# Side-chain replacements in a minibinder against ArsD

The target was the arsenical resistance operon trans-acting repressor ArsD from Escherichia coli.

Target sequence: MKMLTVFDPAMCCSTGVCGSDVDQVLVNFSADVQWLKGRGVQIERYNLAHEPMSFVENEKAKAFLEASGAEGLPLLLLDGETVMAGRYPKRAELARWFGIPLEKVGLASTSCCGGKTSCC

Starting binder sequence: NHEAANRRMRLFEEFFELAVVIIRKEAARTGGSRARMMRMIQRLRRTVENEPERTQQVAGEIFKKL

Structure prediction before any mutation:
């Protein structure tokens, strides 16, 4: 079973609401995390301001911070291997990582105009 | 025991070194004051030496202000 580990920057709150400011990317990612957890995916998130020792205890996170600094965050590991840094994945990217089928219109609308994918 | 205590102390030293790297890189990136950077580093050093149990809390406060 794959596990996602997320190392968040210090000013990230896991809900995407930080005081009076709303970061829509963080709100969307938090919703996507809940969506994955509802499918039984194991996800752990660590915040640099709240769990800084976790960044030292993980060798990938430690090396990443030594090379890139905190500005390089977030860092995402899938089963301990780096899959993304510097931005949060979209739901489609998460679905690909976990082998979750994208919900699409099935065979409706003639399967992309005579079989060419460029019209879809 | 002695081995667990030694491992924990080495972990705190590794953490301090990483925190200094983080603080220096952020100051360079944002053009932040060297004096402010040094005050943050000194505060963290004093905490590690005198109140090691507070190291995670103090580091978190510093990282929020970067």
């Amino acid at each position: 079973m794959k596990m996602l580990t997320v190392f968040d920057p210090a000013m990230c709150c896991s809900t995407g609401v930080c005081g009076s400011d709303v970061d829509q990317v963080l709100v969307n990612f938090s919703a996507d995390v809940q969506w994955l957890k509802g499918r039984g995916v194991q996800i752990e998130r660590y915040n640099l301001a709240h769990e800084p020792m976790s960044f030292v205890e993980n060798e990938k996170a430690k090396a990443f911070l030594e090379a890139s600094g905190a500005e390089g965050l977030p860092l995402l590991l899938l089963d301990g291997e780096t899959v993304m840094a510097g931005r949060y994945p979209k739901r489609a990217e998460l679905a690909r990582w976990f082998g979750i089928p994208l919900e699409k219109v099935g065979l409706a609308s003639t399967s992309c105009c005579g079989g060419k994918t460029s019209c879809c | 025991n002695h081995e667990a205590a030694n491992r924990r102390m080495r972990l705190f030293e590794e953490f301090f070194e990483l925190a200094v790297v983080i603080i220096r890189k952020e100051a360079a990136r944002t053009g932040g004051s060297r004096a402010r950077m040094m005050r943050m580093i000194q505060r963290l050093r004093r905490t590690v030496e005198n109140e090691p149990e507070r190291t995670q809390q103090v580091a978190g406060e510093i990282f929020k202000k970067l």

All structures and effects on binding were computed, not measured, and each outcome reflects how a structure prediction model judged the interface.

## Round 1: F63I

Binder Phe63, on helix 3, rested against target Leu48 and Pro52. Once F63I was introduced, the predicted interaction weakened greatly, and the starting design remained the incumbent. The variant could not be placed reliably on the target. A shorter, branched side chain probably could not cover the nonpolar patch that the ring had reached.

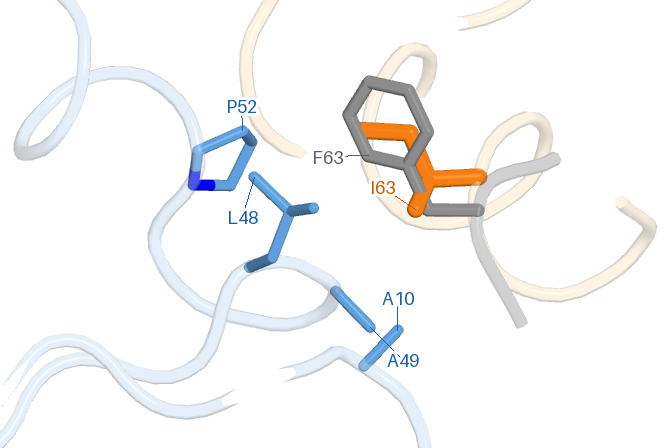
F63I beside target Ala10, Leu48, Ala49 and Pro52, with the old side chain gray, the new one orange and target residues blue. In every panel, a dashed line is a polar contact in that particular model; the text goes by what most predictions agree on, which may be fewer bonds.

## Round 2: R46D

Binder Arg46, on helix 2, had no lasting contact with the target. In predicted binding, R46D versus the incumbent went to the incumbent. Asp46 also stayed off the target, although contacts shifted elsewhere, with binder Phe63 losing target Pro52. The charge reversal may have acted indirectly, but the contacts offered no clear explanation.

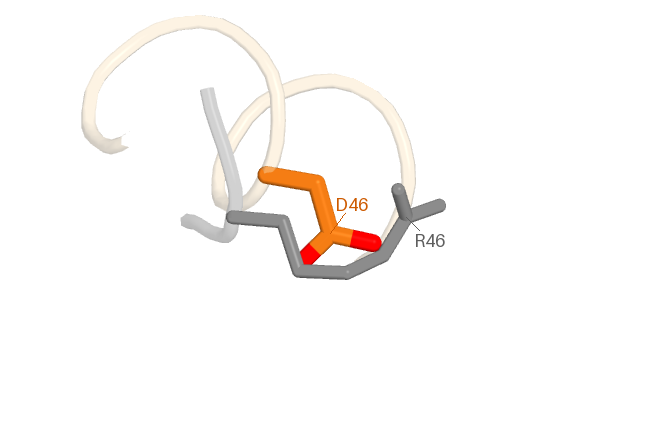
R46D, with no target residue near enough to draw.

## Round 3: Q56W

Binder Gln56, on helix 3, lay against target Pro52 and Met53. As for Q56W, the variant was predicted to bind more tightly and became the incumbent. Trp56 kept both partners, plausibly covering more of their nonpolar surface. On binder helix 1, Glu14 and Leu18 gained target Val56, while Leu11, Phe12 and Phe15 lost target Met53.

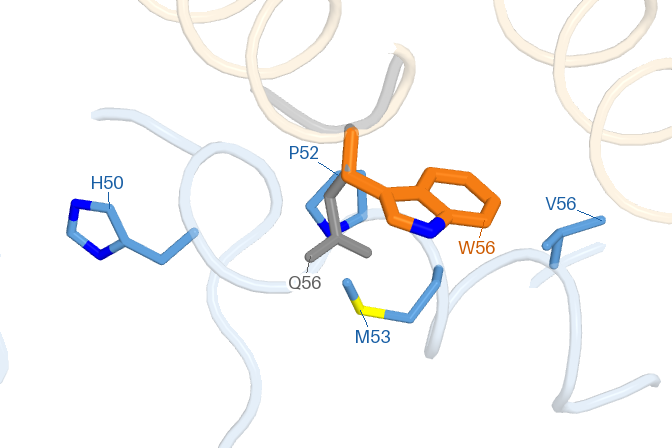
Q56W with target His50, Pro52, Met53 and Val56.

## Round 4: V21N + F63W

Binder Val21, on helix 1, touched target Glu66, and binder Phe63 touched target Leu48. With V21N + F63W, computed binding came out far weaker than for the incumbent, and the pair was dropped. No dependable bound arrangement emerged. Tryptophan may have been too bulky, or asparagine too polar and poorly suited to a helix; the effects were not separated.

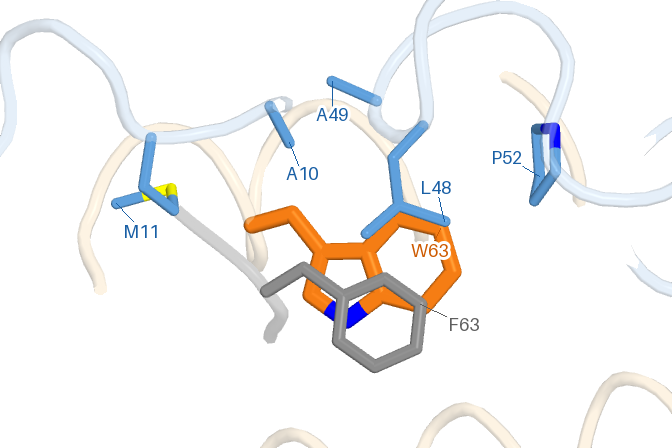
F63W with target Ala10, Met11, Leu48, Ala49 and Pro52.

## Round 5: K64L

Binder Lys64, near the end of helix 3, leaned on target Ala49. Predicted affinity following K64L increased relative to the incumbent, and the replacement was kept. Leu64 held that contact and added target Ala10 and Met11, suggesting that this nonpolar patch suited an uncharged side chain. Elsewhere, binder Glu14 lost its packing against target Val56 and Lys62 but also its proximity to the like-charged target Glu59.

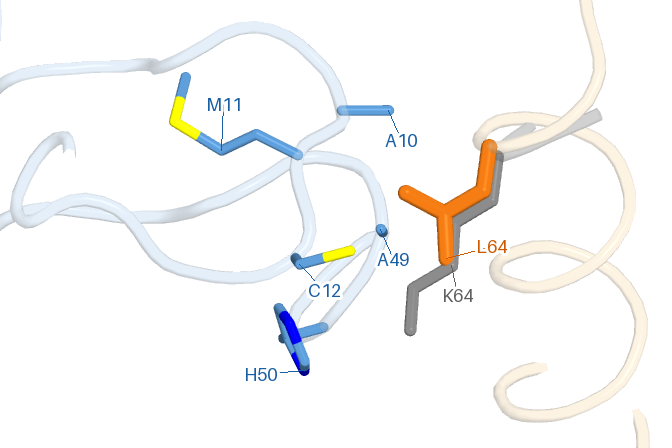
K64L with target Ala10, Met11, Cys12, Ala49 and His50.

## Round 6: K25S + R29N

On helix 1, binder Lys25 grazed the target from Leu65 to Gly69, and binder Arg29 formed a salt bridge with target Glu71. Once K25S + R29N was introduced, the modelled interaction weakened sharply, so the incumbent stood. The binder's placement became uncertain. Losing the salt bridge was a plausible cause, though both long, positive side chains disappeared together.

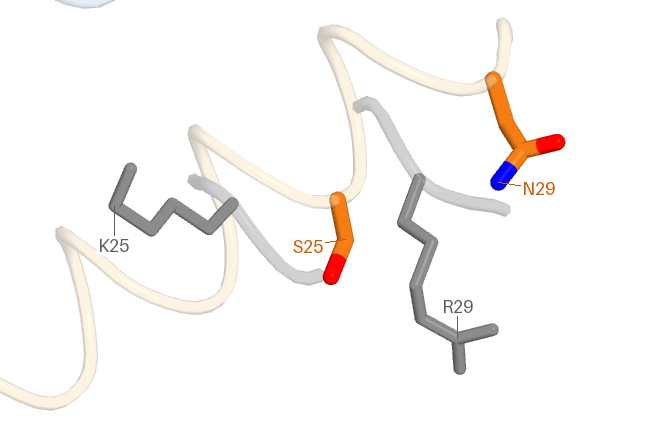
K25S + R29N, with the old binder overlaid on the new pose and no target residue near enough to draw.

## Round 7: N6A + E53G

Neither binder Asn6, on helix 1, nor binder Glu53, on helix 3, touched the target consistently. N6A + E53G versus the incumbent gave the incumbent a large predicted advantage. Both new residues also stayed off the target. Binder Arg7 gained a salt bridge with target Glu57, while binder Leu18 lost target Val56 and Lys62. Glycine may have destabilized helix 3, something the contacts could not establish.

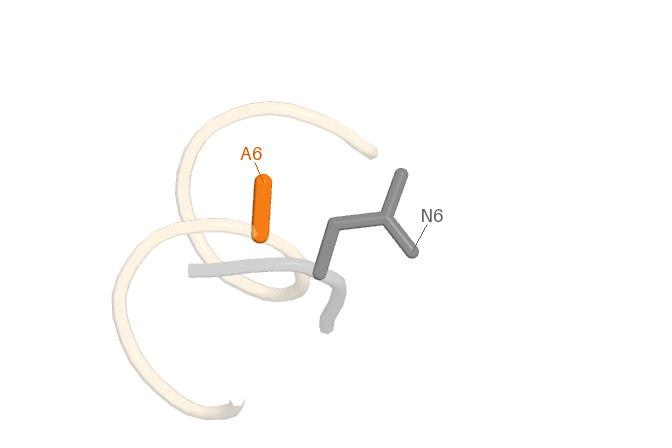
N6A, with no target residue within drawing range.

## Round 8: T55I + W56E

On helix 3, binder Thr55 had no regular target partner, while binder Trp56 covered target Pro52 and Met53. Regarding T55I + W56E, the prediction was that it probably bound more loosely, and the incumbent stayed. Ile55 found no partner, and Glu56 kept those of tryptophan. Binder Phe12 and Phe15 regained target Met53, but binder Leu11 and Val21 lost target Val56 and Glu66, respectively. These mixed shifts implicated neither replacement clearly.

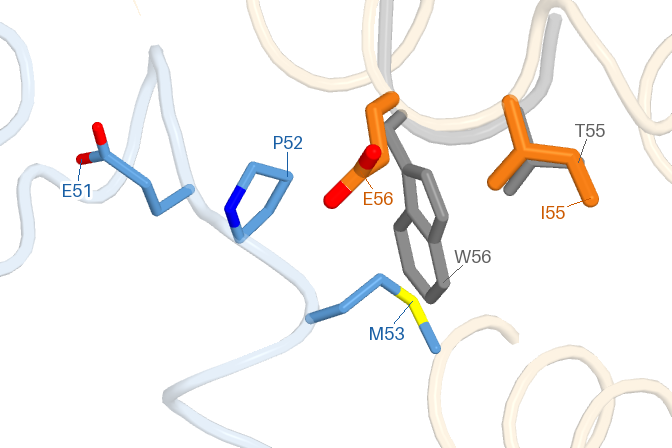
T55I + W56E with target Glu51, Pro52 and Met53.

## Round 9: L18R

Binder Leu18, midway along helix 1, nestled against target Val56, Lys62 and Leu65. With L18R, predicted binding came out much weaker than for the incumbent, and leucine stayed. No trustworthy complex was obtained. Arginine likely brought a charge onto a largely nonpolar surface, next to the already positive target Lys62.

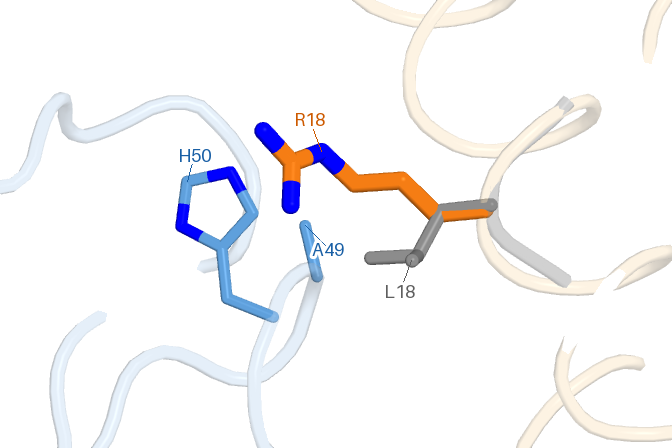
L18R with target Ala49 and His50, the old binder overlaid on the new pose.

## Round 10: L18Q + F63I

Binder Leu18 contacted target Val56, Lys62 and Leu65, and binder Phe63 contacted target Leu48. Expected affinity following L18Q + F63I fell far below the incumbent's, and neither replacement was kept. The variant had no convincing docked position. F63I had been very costly alone, so any added penalty from the polar glutamine remained unknown.

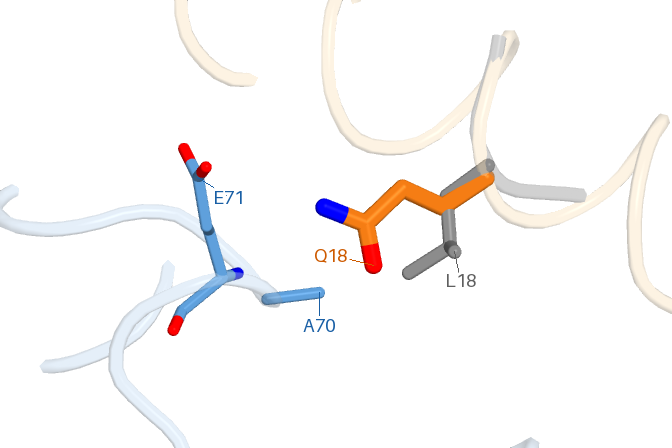
L18Q with target Ala70 and Glu71, the old binder overlaid on the new pose.

## Round 11: K25R

Binder Lys25 only skimmed the target stretch from Leu65 to Gly69. Once K25R was introduced, the predicted interaction persisted about unaltered, so lysine was retained. Arg25 lay against target Ser68 and Gly69, hydrogen-bonded to the backbone of the former and formed a salt bridge with target Glu71. These gains were perhaps offset: binder Glu26 approached that same negative residue, and binder Leu18, Val21 and Ile22 lost target Lys62, Glu66 and Leu65, respectively.

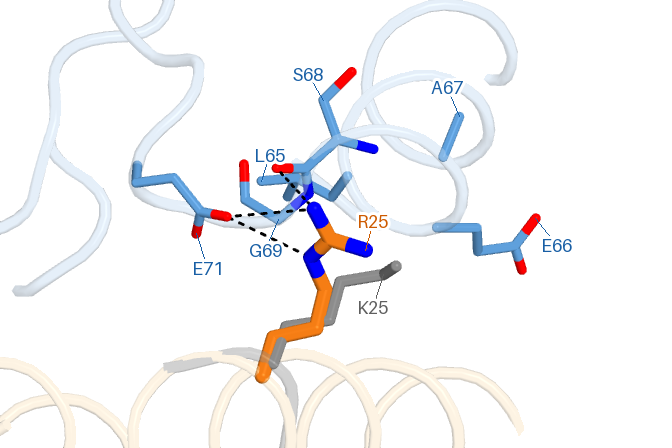
K25R with target Leu65 through Gly69 and Glu71.

## Round 12: N6A + F15L

On helix 1, binder Asn6 had no persistent target contact, whereas binder Phe15 pressed on target Pro52 and Val56. In computed binding, N6A + F15L versus the incumbent favored the variant, and both replacements were carried forward. Ala6 remained off the interface. Leu15 kept the ring's partners and added target Met53, which binder Leu11 and Phe12 also regained. The smaller leucine may have let the helix seat better, though alanine could have helped by favoring helical structure.

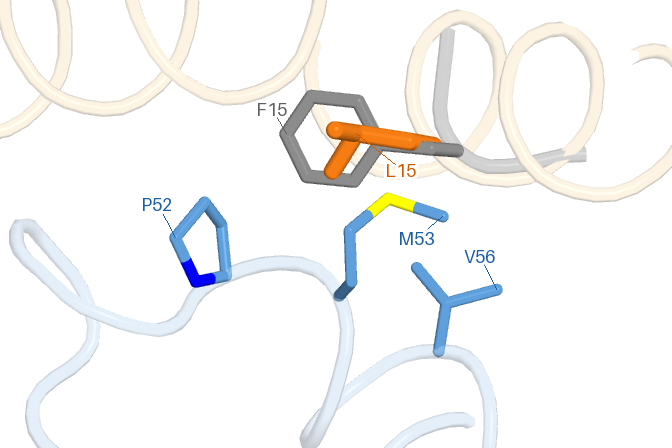
F15L with target Pro52, Met53 and Val56.

## Round 13: F12W + G60I

Binder Phe12, on helix 1, touched target Met53, and binder Gly60, on helix 3, brushed target Ala49 and Pro52. As for F12W + G60I, the variant was predicted to bind far more loosely and was set aside. Its position on the target was unresolved. Both replacements added bulk, and isoleucine may have obstructed a close approach that glycine allowed, but neither was tested alone.

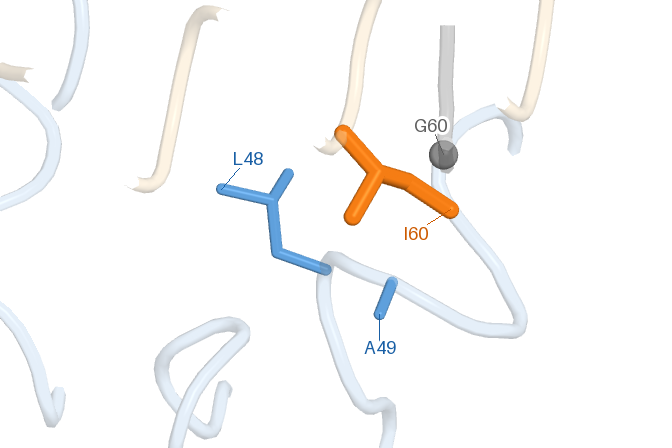
G60I with target Leu48 and Ala49.

## Round 14: L15Y + V21M

Binder Leu15 sat against target Pro52, Met53 and Val56, and binder Val21 against target Glu66. With L15Y + V21M, modelled binding came out far weaker than for the incumbent, which was retained. No reliable interface was available to inspect. Tyrosine might have forced a ring and hydroxyl into a snug nonpolar site, although the longer methionine could also have interfered.

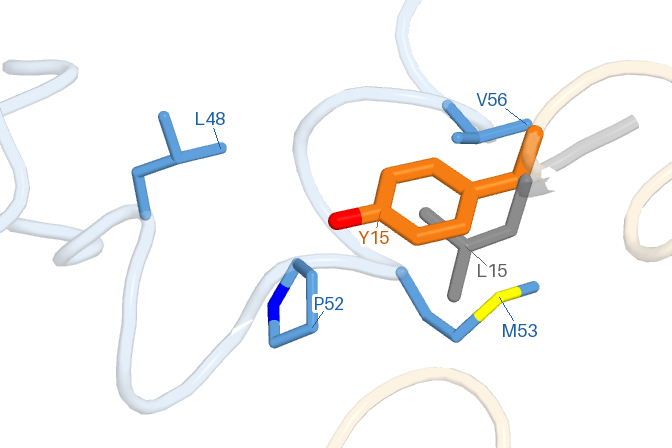
L15Y with target Leu48, Pro52, Met53 and Val56.

## Round 15: E3N + W56E

Binder Glu3, early in helix 1, had no stable target contact, and binder Trp56 lay over target Pro52 and Met53. Predicted affinity following E3N + W56E increased, making this variant the incumbent. Asn3 stayed off the target. Glu56 kept both partners and added a hydrogen bond to the backbone of target Met53, while binder Phe63 regained target Pro52. That bond, absent in round 8, may have helped, but both the accompanying replacement and the parent design differed between these rounds.

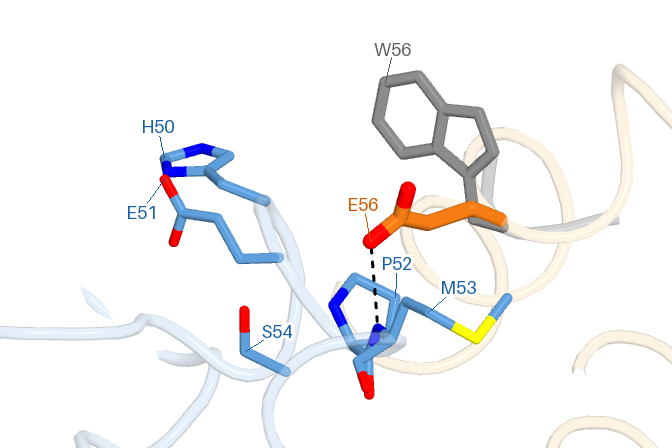
W56E with target His50, Glu51, Pro52, Met53 and Ser54.

## Round 16: Q57E + K65S

Binder Gln57 and Lys65, both on helix 3, lacked consistent target partners. Once Q57E + K65S was introduced, the computed interaction remained much the same, and the pair was not adopted. Binder Glu57 stayed free, binder Ser65 grazed target Ser14, and binder Leu64 reached target Cys12. The backbone of binder Leu66 also hydrogen-bonded to target Ser14. Contacts so near the binder's end may have been too mobile to matter.

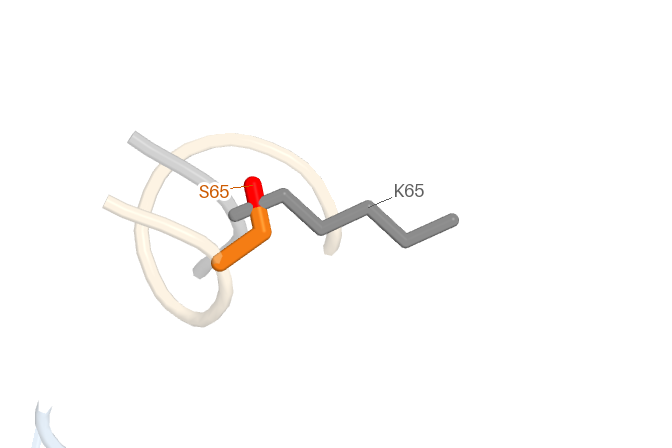
K65S, with no target residue close enough to show.

## Round 17: E14W + F63Y

Binder Glu14, on helix 1, touched target Val56 and formed a salt bridge with target Lys62; binder Phe63 rested on target Leu48 and Pro52. E14W + F63Y versus the incumbent left the incumbent far ahead in predicted binding. Trp14 kept the valine contact but lost the salt bridge, while Tyr63 kept both partners. The missing charge pair, a hydroxyl on a nonpolar patch, or both could have been responsible.

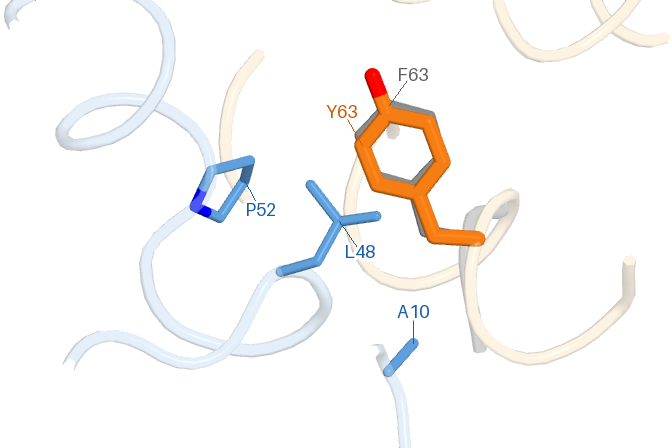
F63Y with target Ala10, Leu48 and Pro52.

## E3N + N6A + F15L + Q56E + K64L

The best design overall was the incumbent from round 15, predicted to bind far better than the start and modelled with a confident interface.

Final binder sequence: NHNAAARRMRLFEELFELAVVIIRKEAARTGGSRARMMRMIQRLRRTVENEPERTEQVAGEIFLKL

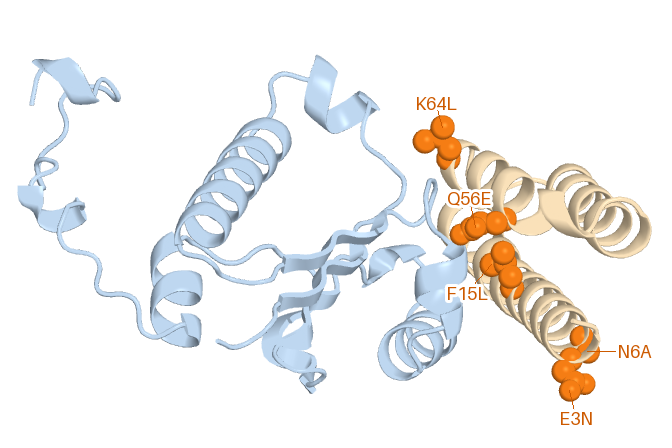
The final complex, with the target pale blue, the binder pale orange and side chains differing from the start as orange spheres.

## What ArsD wants from a binder

The predictions favored a nonpolar face formed by binder helices 1 and 3. Binder Leu11, Phe12 and Leu15 gathered around target Met53, binder Leu18 and Ile22 met target Leu65, and binder Phe63 covered target Leu48 and Pro52. Single replacements gave the clearest preferences: leucine over arginine at binder position 18, phenylalanine over isoleucine at 63, and leucine over lysine at 64, beside target Ala49. At binder position 56, tryptophan beat glutamine, while glutamate's merit appeared to depend on context.

The favored design also kept salt bridges from binder Glu14 to target Lys62 and from binder Arg29 to target Glu71. Paired replacements, whose effects were not separated, argued against removing those charges, adding bulk at binder positions 12, 15, 21, 60 or 63, or putting glycine at 53. Charge reversal at binder position 46 was disfavored even away from the interface, and extra hydrogen bonds at the rim brought no predicted gain.